Interviewer: A tryptophan sits on a helix at this site on the ImmA/IrrE family metallo-endopeptidase from Ligilactobacillus.

The target sequence is: MYYEQEDVLDYLLSICKKKHIKCFWPSSLDPHTPPTALPSKRRIVMNPNWHNQIAIPFQLAHEMAHILNGDDTNWIRYYQGTYRGESKLEYNTNKTAIRILLSYFGTDDIVYNPISFMNSFAIPSYLGSAVSEELGAYCYGVKDKINFDSIY

The starting minibinder, 69 residues long, is: MSKEDILEFADFTVTLGDEPAKFFNEEQKERSRKIKERLKELDKYSLEEQIEKVFIYVAEMLKIVKENQ

Predicted structure:
Amino acid sequence: MYYEQEDVLDYLLSICKKKHIKCFWPSSLDPHTPPTALPSKRRIVMNPNWHNQIAIPFQLAHEMAHILNGDDTNWIRYYQGTYRGESKLEYNTNKTAIRILLSYFGTDDIVYNPISFMNSFAIPSYLGSAVSEELGAYCYGVKDKINFDSIY
Amino acid sequence: MSKEDILEFADFTVTLGDEPAKFFNEEQKERSRKIKERLKELDKYSLEEQIEKVFIYVAEMLKIVKENQ
Repeated sequence: MYYEQEDVLDYLLSICKKKHIKCFWPSSLDPHTPPTALPSKRRIVMNPNWHNQIAIPFQLAHEMAHILNGDDTNWIRYYQGTYRGESKLEYNTNKTAIRILLSYFGTDDIVYNPISFMNSFAIPSYLGSAVSEELGAYCYGVKDKINFDSIY
Repeated sequence: MSKEDILEFADFTVTLGDEPAKFFNEEQKERSRKIKERLKELDKYSLEEQIEKVFIYVAEMLKIVKENQ
């Protein structure tokens, strides 16, 4: 899969602007400090020094998804429950993030190849099911609306 | 980076420490409090120094928040 990272980031940031989300890019963060969002403030802090630069667009889409899904009501579940009770919330957040990334591409410009998509954005392997599901809906939903609507 | 951006980033840092504060232990609460005190002192520095410091302070606060995950 081919894309220019700067073009994807510009696209994502244009969505942030339209949705009144402000992004900060501090230059002094440790390469292993993950990004975060404050959904109640509609603000995101990204790490431009992240040790795996390929992951940055998916990281941004993930933080955007927290805000766009309205995840600002319960810090307890987000920060103290992440190791167990939050997996469904994070799974839904990751599905939204994948859809946001997919919206950059035309449906004719992308083929159904979950492994290639995951490698292109450094999406972790444990999200293989989510990528397969969202990529399948994206590739086939426009061409077979009746069958895809029944699957969603 | 404008002075307005510095103030917004400082407010973000304070909020990042306030919203999960009930889950901080005593050591984390003290670290958070010290960061907030330093943020109140930003006006004493040049604009260039304020920019450098506010980035360091968000990193320190983010570390506290992430320790509870």

What kind of evidence do we have?

Designer: All structures and binding outcomes here are computed, not measured.

Interviewer: Will the target be bound less tightly after the binder substitutions K22R, F55Q, I56V and N68H?

Designer: No, far more tightly, the prediction says, and this becomes the working design. Binder Gln55 keeps phenylalanine's contact with target Pro26 and adds a hydrogen bond to the neighboring Ser27 backbone. Binder Phe23 also gains packing against target Trp75 and Tyr79. The other substituted residues make little or no contact, but no single change can take the credit.

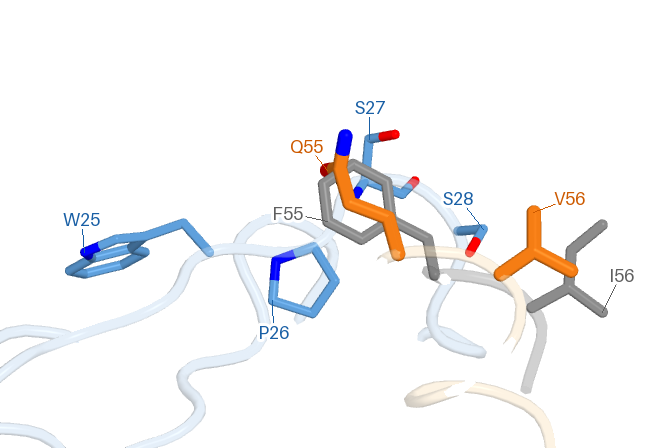
F55Q and I56V near target Pro26, Ser27 and Ser28, with old side chains gray, new ones orange and target residues blue. Dashes in these pictures mark polar contacts in a single prediction; only those that persist from model to model count as bonds in the text.

Interviewer: Were the binder to carry F12Y, how would it fare?

Designer: Likely worse, so Phe12 stays. Both rings lie against target Leu38, Arg43 and Val45, and tyrosine adds contact with target Phe24 and a hydrogen bond to the Thr36 backbone. Perhaps burying its hydroxyl costs more than that bond repays.

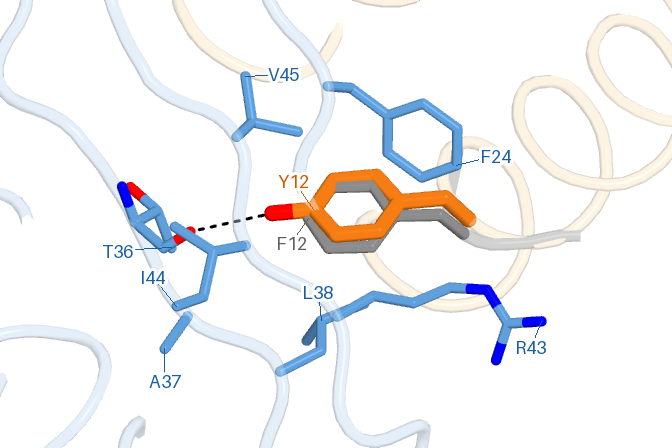
F12Y among target Phe24, Thr36, Leu38, Arg43 and Val45.

Interviewer: Any binding benefit from R22E?

Designer: No predicted benefit, and no harm. Either side chain only grazes target Ile76, which may be why reversing the charge matters so little. The binder keeps Arg22.

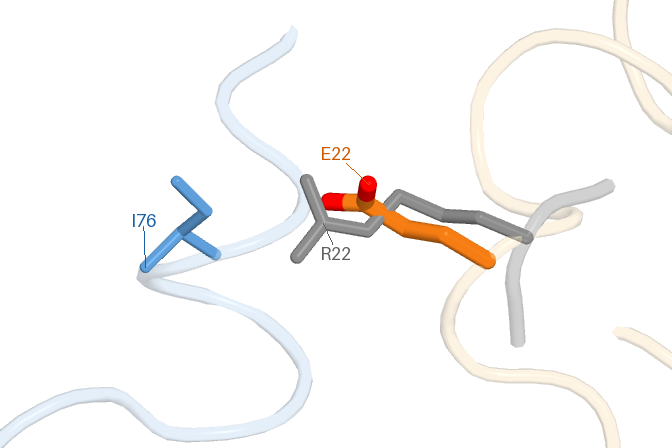
R22E beside target Ile76.

Interviewer: Is the variant with E19I, P20S, A21K and F23N an improvement?

Designer: No, it's a predicted step backward. Binder Ile19 cannot make glutamate's hydrogen bonds to target Ser40 and Trp75. Binder Ser20 and Asn23 give up packing against target Trp75 and Tyr79, while Lys21 finds no stable partner. Any of these losses could contribute, and the set is dropped.

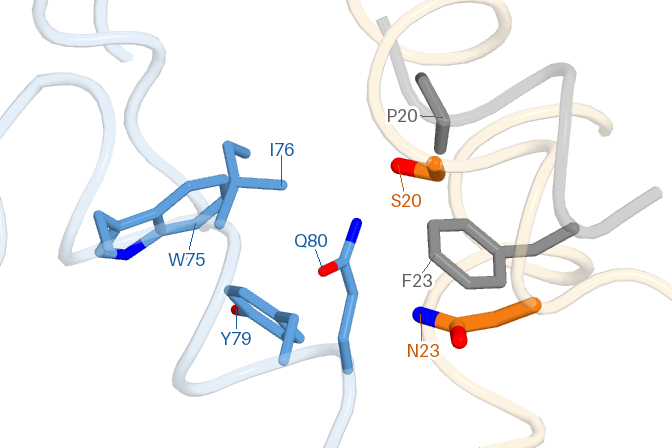
F23N and P20S near target Trp75, Ile76, Tyr79 and Gln80.

Interviewer: Will the target be bound less tightly after L16F?

Designer: Yes, far less tightly in the model, so Leu16 stays. Leucine rests against target Leu38, whereas phenylalanine meets Thr36 and Trp75. Binder Pro20 and Phe23 both lose that tryptophan, suggesting that the larger ring crowds them off it.

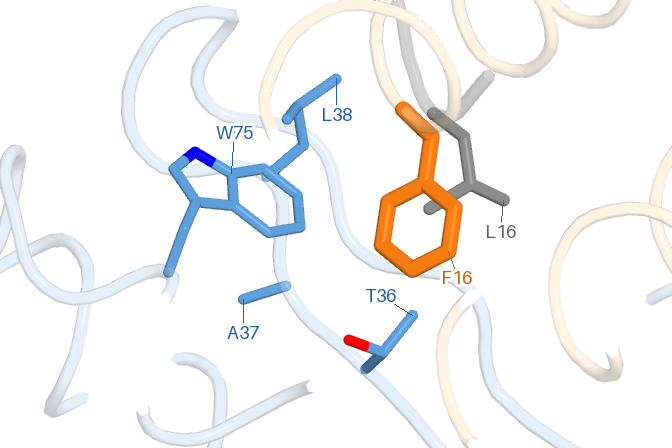
L16F among target Thr36, Leu38 and Trp75.

Interviewer: How would P20Q fare against the working design?

Designer: Likely on par. Proline's packing against target Trp75 and Tyr79 gives way to contact with Ile76 and a hydrogen bond to the Thr73 backbone. The binder shifts and its Glu19 leaves the tryptophan, so gains may offset losses. Pro20 is retained.

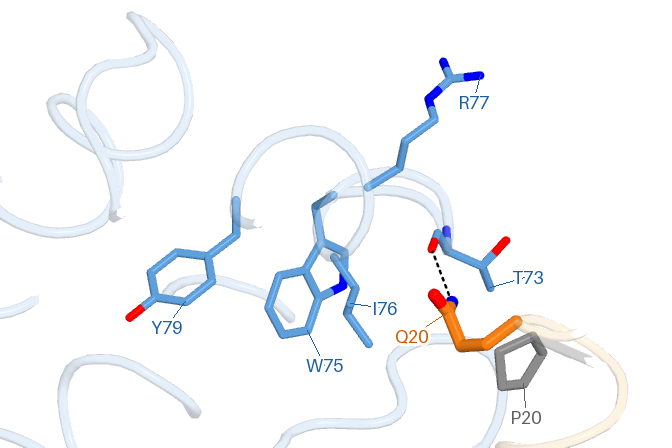
P20Q near target Thr73, Trp75, Ile76 and Tyr79.

Interviewer: Does F23L bring any binding benefit?

Designer: Neither benefit nor harm is expected. Phenylalanine covers target Trp75, Ile76 and Tyr79, while leucine merely brushes Tyr79 and Gln80. The ring seems dispensable, perhaps because binder Glu8 and Phe12 gain packing elsewhere. The working design still has Phe23.

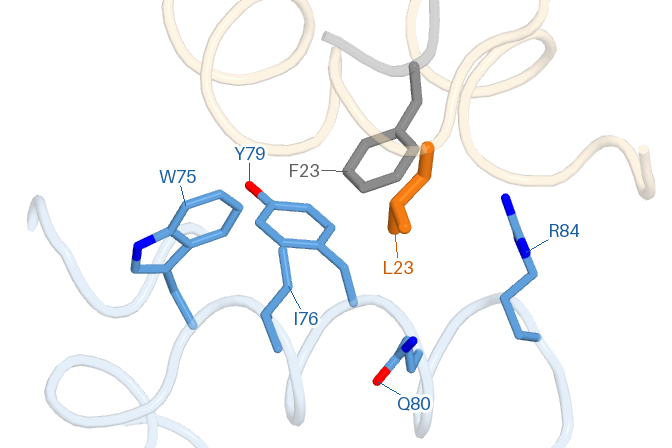
F23L near target Trp75, Ile76, Tyr79 and Gln80.

Interviewer: Is the K66Y variant an improvement?

Designer: Yes, a large predicted improvement, and it becomes the working design. Like lysine, tyrosine touches target Pro34 and hydrogen bonds to Thr36, but it also reaches Tyr78. A flat, rigid ring plausibly fits against proline better than a flexible charged chain does.

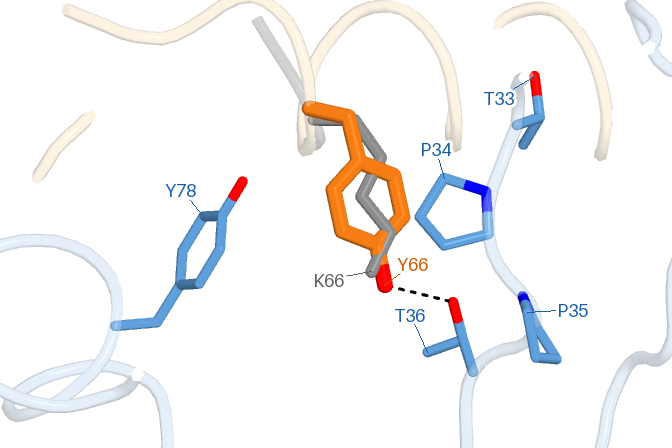
K66Y beside target Pro34, Thr36 and Tyr78.

Interviewer: Will binding be less tight after D5W, E19M, P20W and Q55T?

Designer: Yes, far less tight by prediction, and none is kept. The original residues supply a salt bridge to target Lys22, hydrogen bonds to Ser27, Ser40 and Trp75, and packing against Pro26, Trp75 and Tyr79. The variant cannot be placed reliably on the target, so there are no new contacts to explain the result.

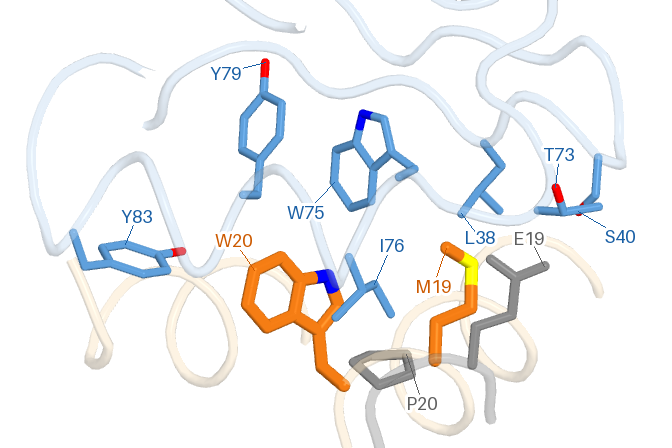
E19M and P20W with target Ser40, Trp75 and Tyr79.

Interviewer: Were the binder to carry F24Q, how would it do?

Designer: Likely worse, so it keeps its Phe24. This loop residue only skims target Tyr79, and glutamine makes no lasting contact. The contacts don't explain the loss, though the ring might support the binder's own fold.

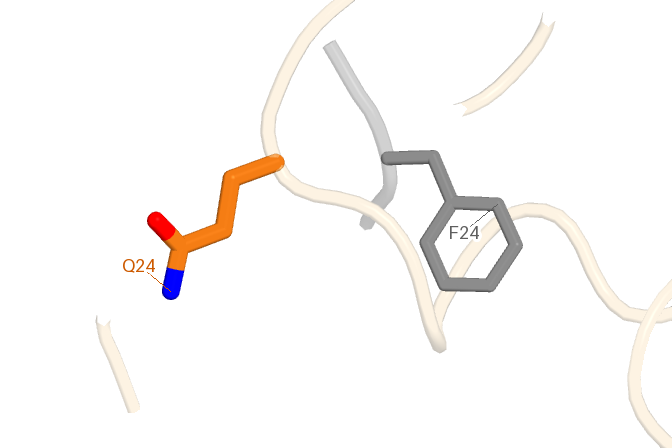
F24Q, with the old binder laid onto the new pose.

Interviewer: Any benefit from E8D?

Designer: None predicted, but no harm either. The shorter aspartate keeps the salt bridges to target Lys22 and Arg43, while its packing moves from Arg43 to target Phe24. Either acid appears to serve, and binder Glu8 stays.

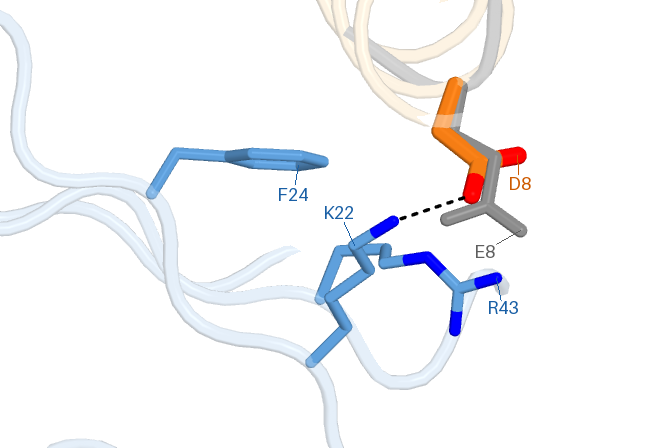
E8D near target Lys22, Phe24 and Arg43.

Interviewer: Does F9L improve on the working design?

Designer: Yes, it's a computed improvement and is carried forward. Leucine stays against target Phe24 but lets go of Pro26. Binder Glu8 trades its salt bridge with target Arg43 for a backbone hydrogen bond, and binder Asp11 takes over the bridge. The smaller side chain may let the first helix settle more comfortably against the target's strands.

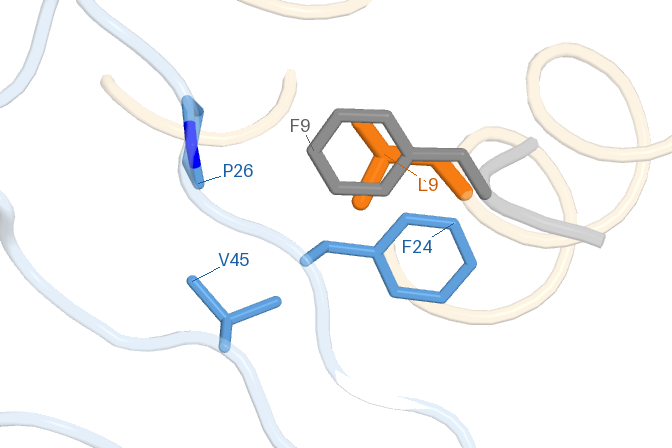
F9L near target Phe24, Pro26 and Val45.

Interviewer: Will the target be held less tightly after D11S?

Designer: No, about equally tightly in the model. Aspartate's salt bridges to target Lys41 and Arg43 give way to a hydrogen bond with Lys41. Binder Glu8 regains its bridge to that arginine, which may compensate. The binder keeps Asp11.

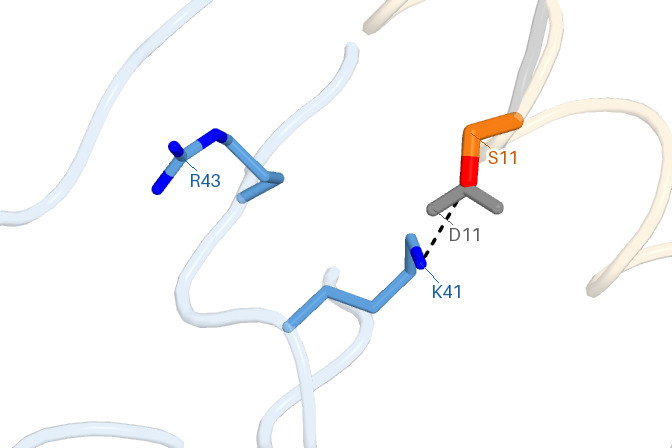
D11S beside target Lys41 and Arg43.

Interviewer: How would a binder with Y66G fare?

Designer: Likely worse, so Tyr66 stays. Glycine loses the packing against target Pro34 and the hydrogen bond to Thr36, and hardly reaches Tyr78. The missing side chain is the probable cause, and glycine may also loosen the binder's third helix.

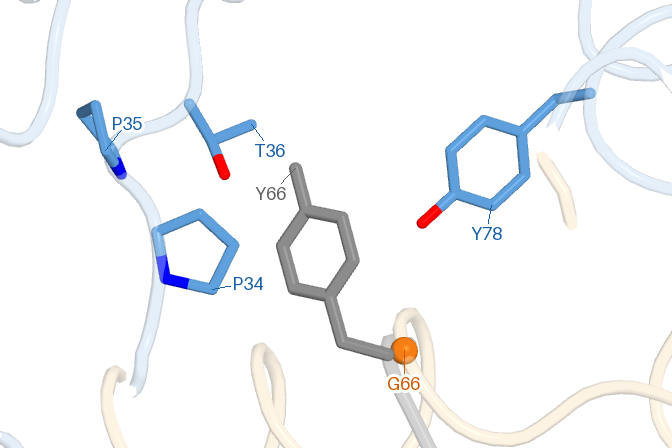
Y66G near target Pro34, Thr36 and Tyr78.

Interviewer: Any binding benefit from a round combining S2T, P20Q, V56I and Y66H?

Designer: No benefit or harm is predicted, so the working design stands. Binder His66 keeps the contacts with target Pro34 and Thr36 but not Tyr78, and binder Gln20 again moves to target Thr73 and Ile76. The other two positions scarcely engage the target. A smaller ring may suffice at position 66, though this round doesn't isolate it.

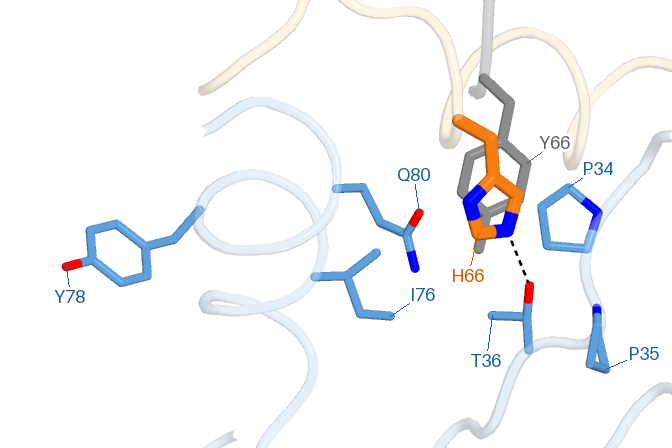
Y66H near target Pro34, Thr36 and Tyr78.

Interviewer: Is the variant with D5E, D11E, T15A and E19I an improvement?

Designer: No, it's a modelled step backward and is set aside. Binder Glu5 still pairs with target Lys22, but Glu11 loses aspartate's salt bridges. Binder Ala15 largely withdraws from target Leu38 and Lys41, and binder Ile19 swaps hydrogen bonds for contact with target Ile76. The blame can't be assigned to one substitution.

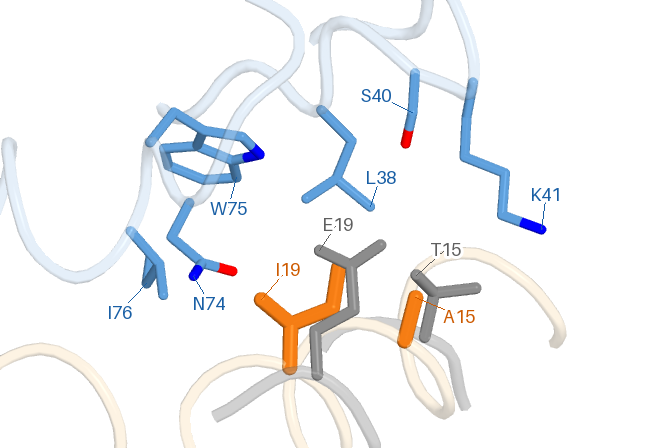
E19I and T15A near target Leu38, Ser40, Lys41, Trp75 and Ile76.

Interviewer: Which design is best overall?

Designer: The one carrying F9L, K22R, F55Q, I56V, K66Y and N68H. It is predicted to bind far better than the start, with a confidently modelled interface.

Its sequence is: MSKEDILELADFTVTLGDEPARFFNEEQKERSRKIKERLKELDKYSLEEQIEKVQVYVAEMLKIVYEHQ

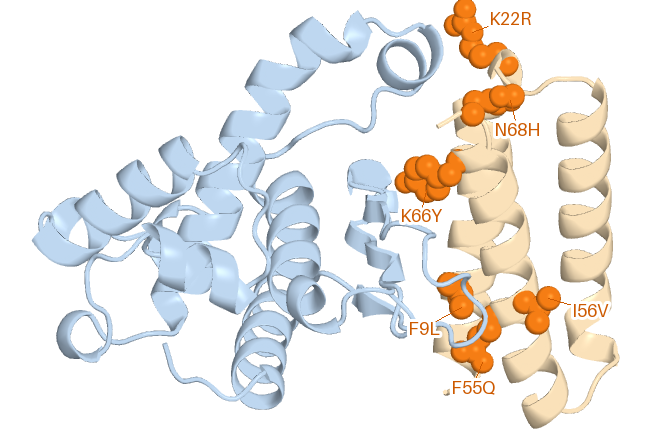
The final complex, with the target pale blue, the binder pale orange and side chains that differ from the start as orange spheres.

Interviewer: What does this target want from a binder?

Designer: On the binder's first helix, the predictions favor carefully sized hydrophobic residues: Leu9 against target Phe24, Phe12 over target Leu38 and Val45, and Leu16 beside target Trp75. Acids at binder positions 5, 8 and 11 face target Lys22, Lys41 and Arg43, with aspartate tolerated at 8 and serine at 11. Binder Glu19 looks worth keeping, although it is only replaced in combinations and its bond to target Trp75 seems expendable.

On the third helix, they favor a hydrogen-bonding ring at position 66 against target Pro34 and Thr36, with tyrosine best supported. Binder Gln55 suits target Pro26 and Ser27, though its contribution is never isolated. Binder positions 20, 22 and 23 each allow some variation. The predictions argue against tyrosine at binder position 12, glutamine at 24, glycine at 66 and, above all, phenylalanine at 16.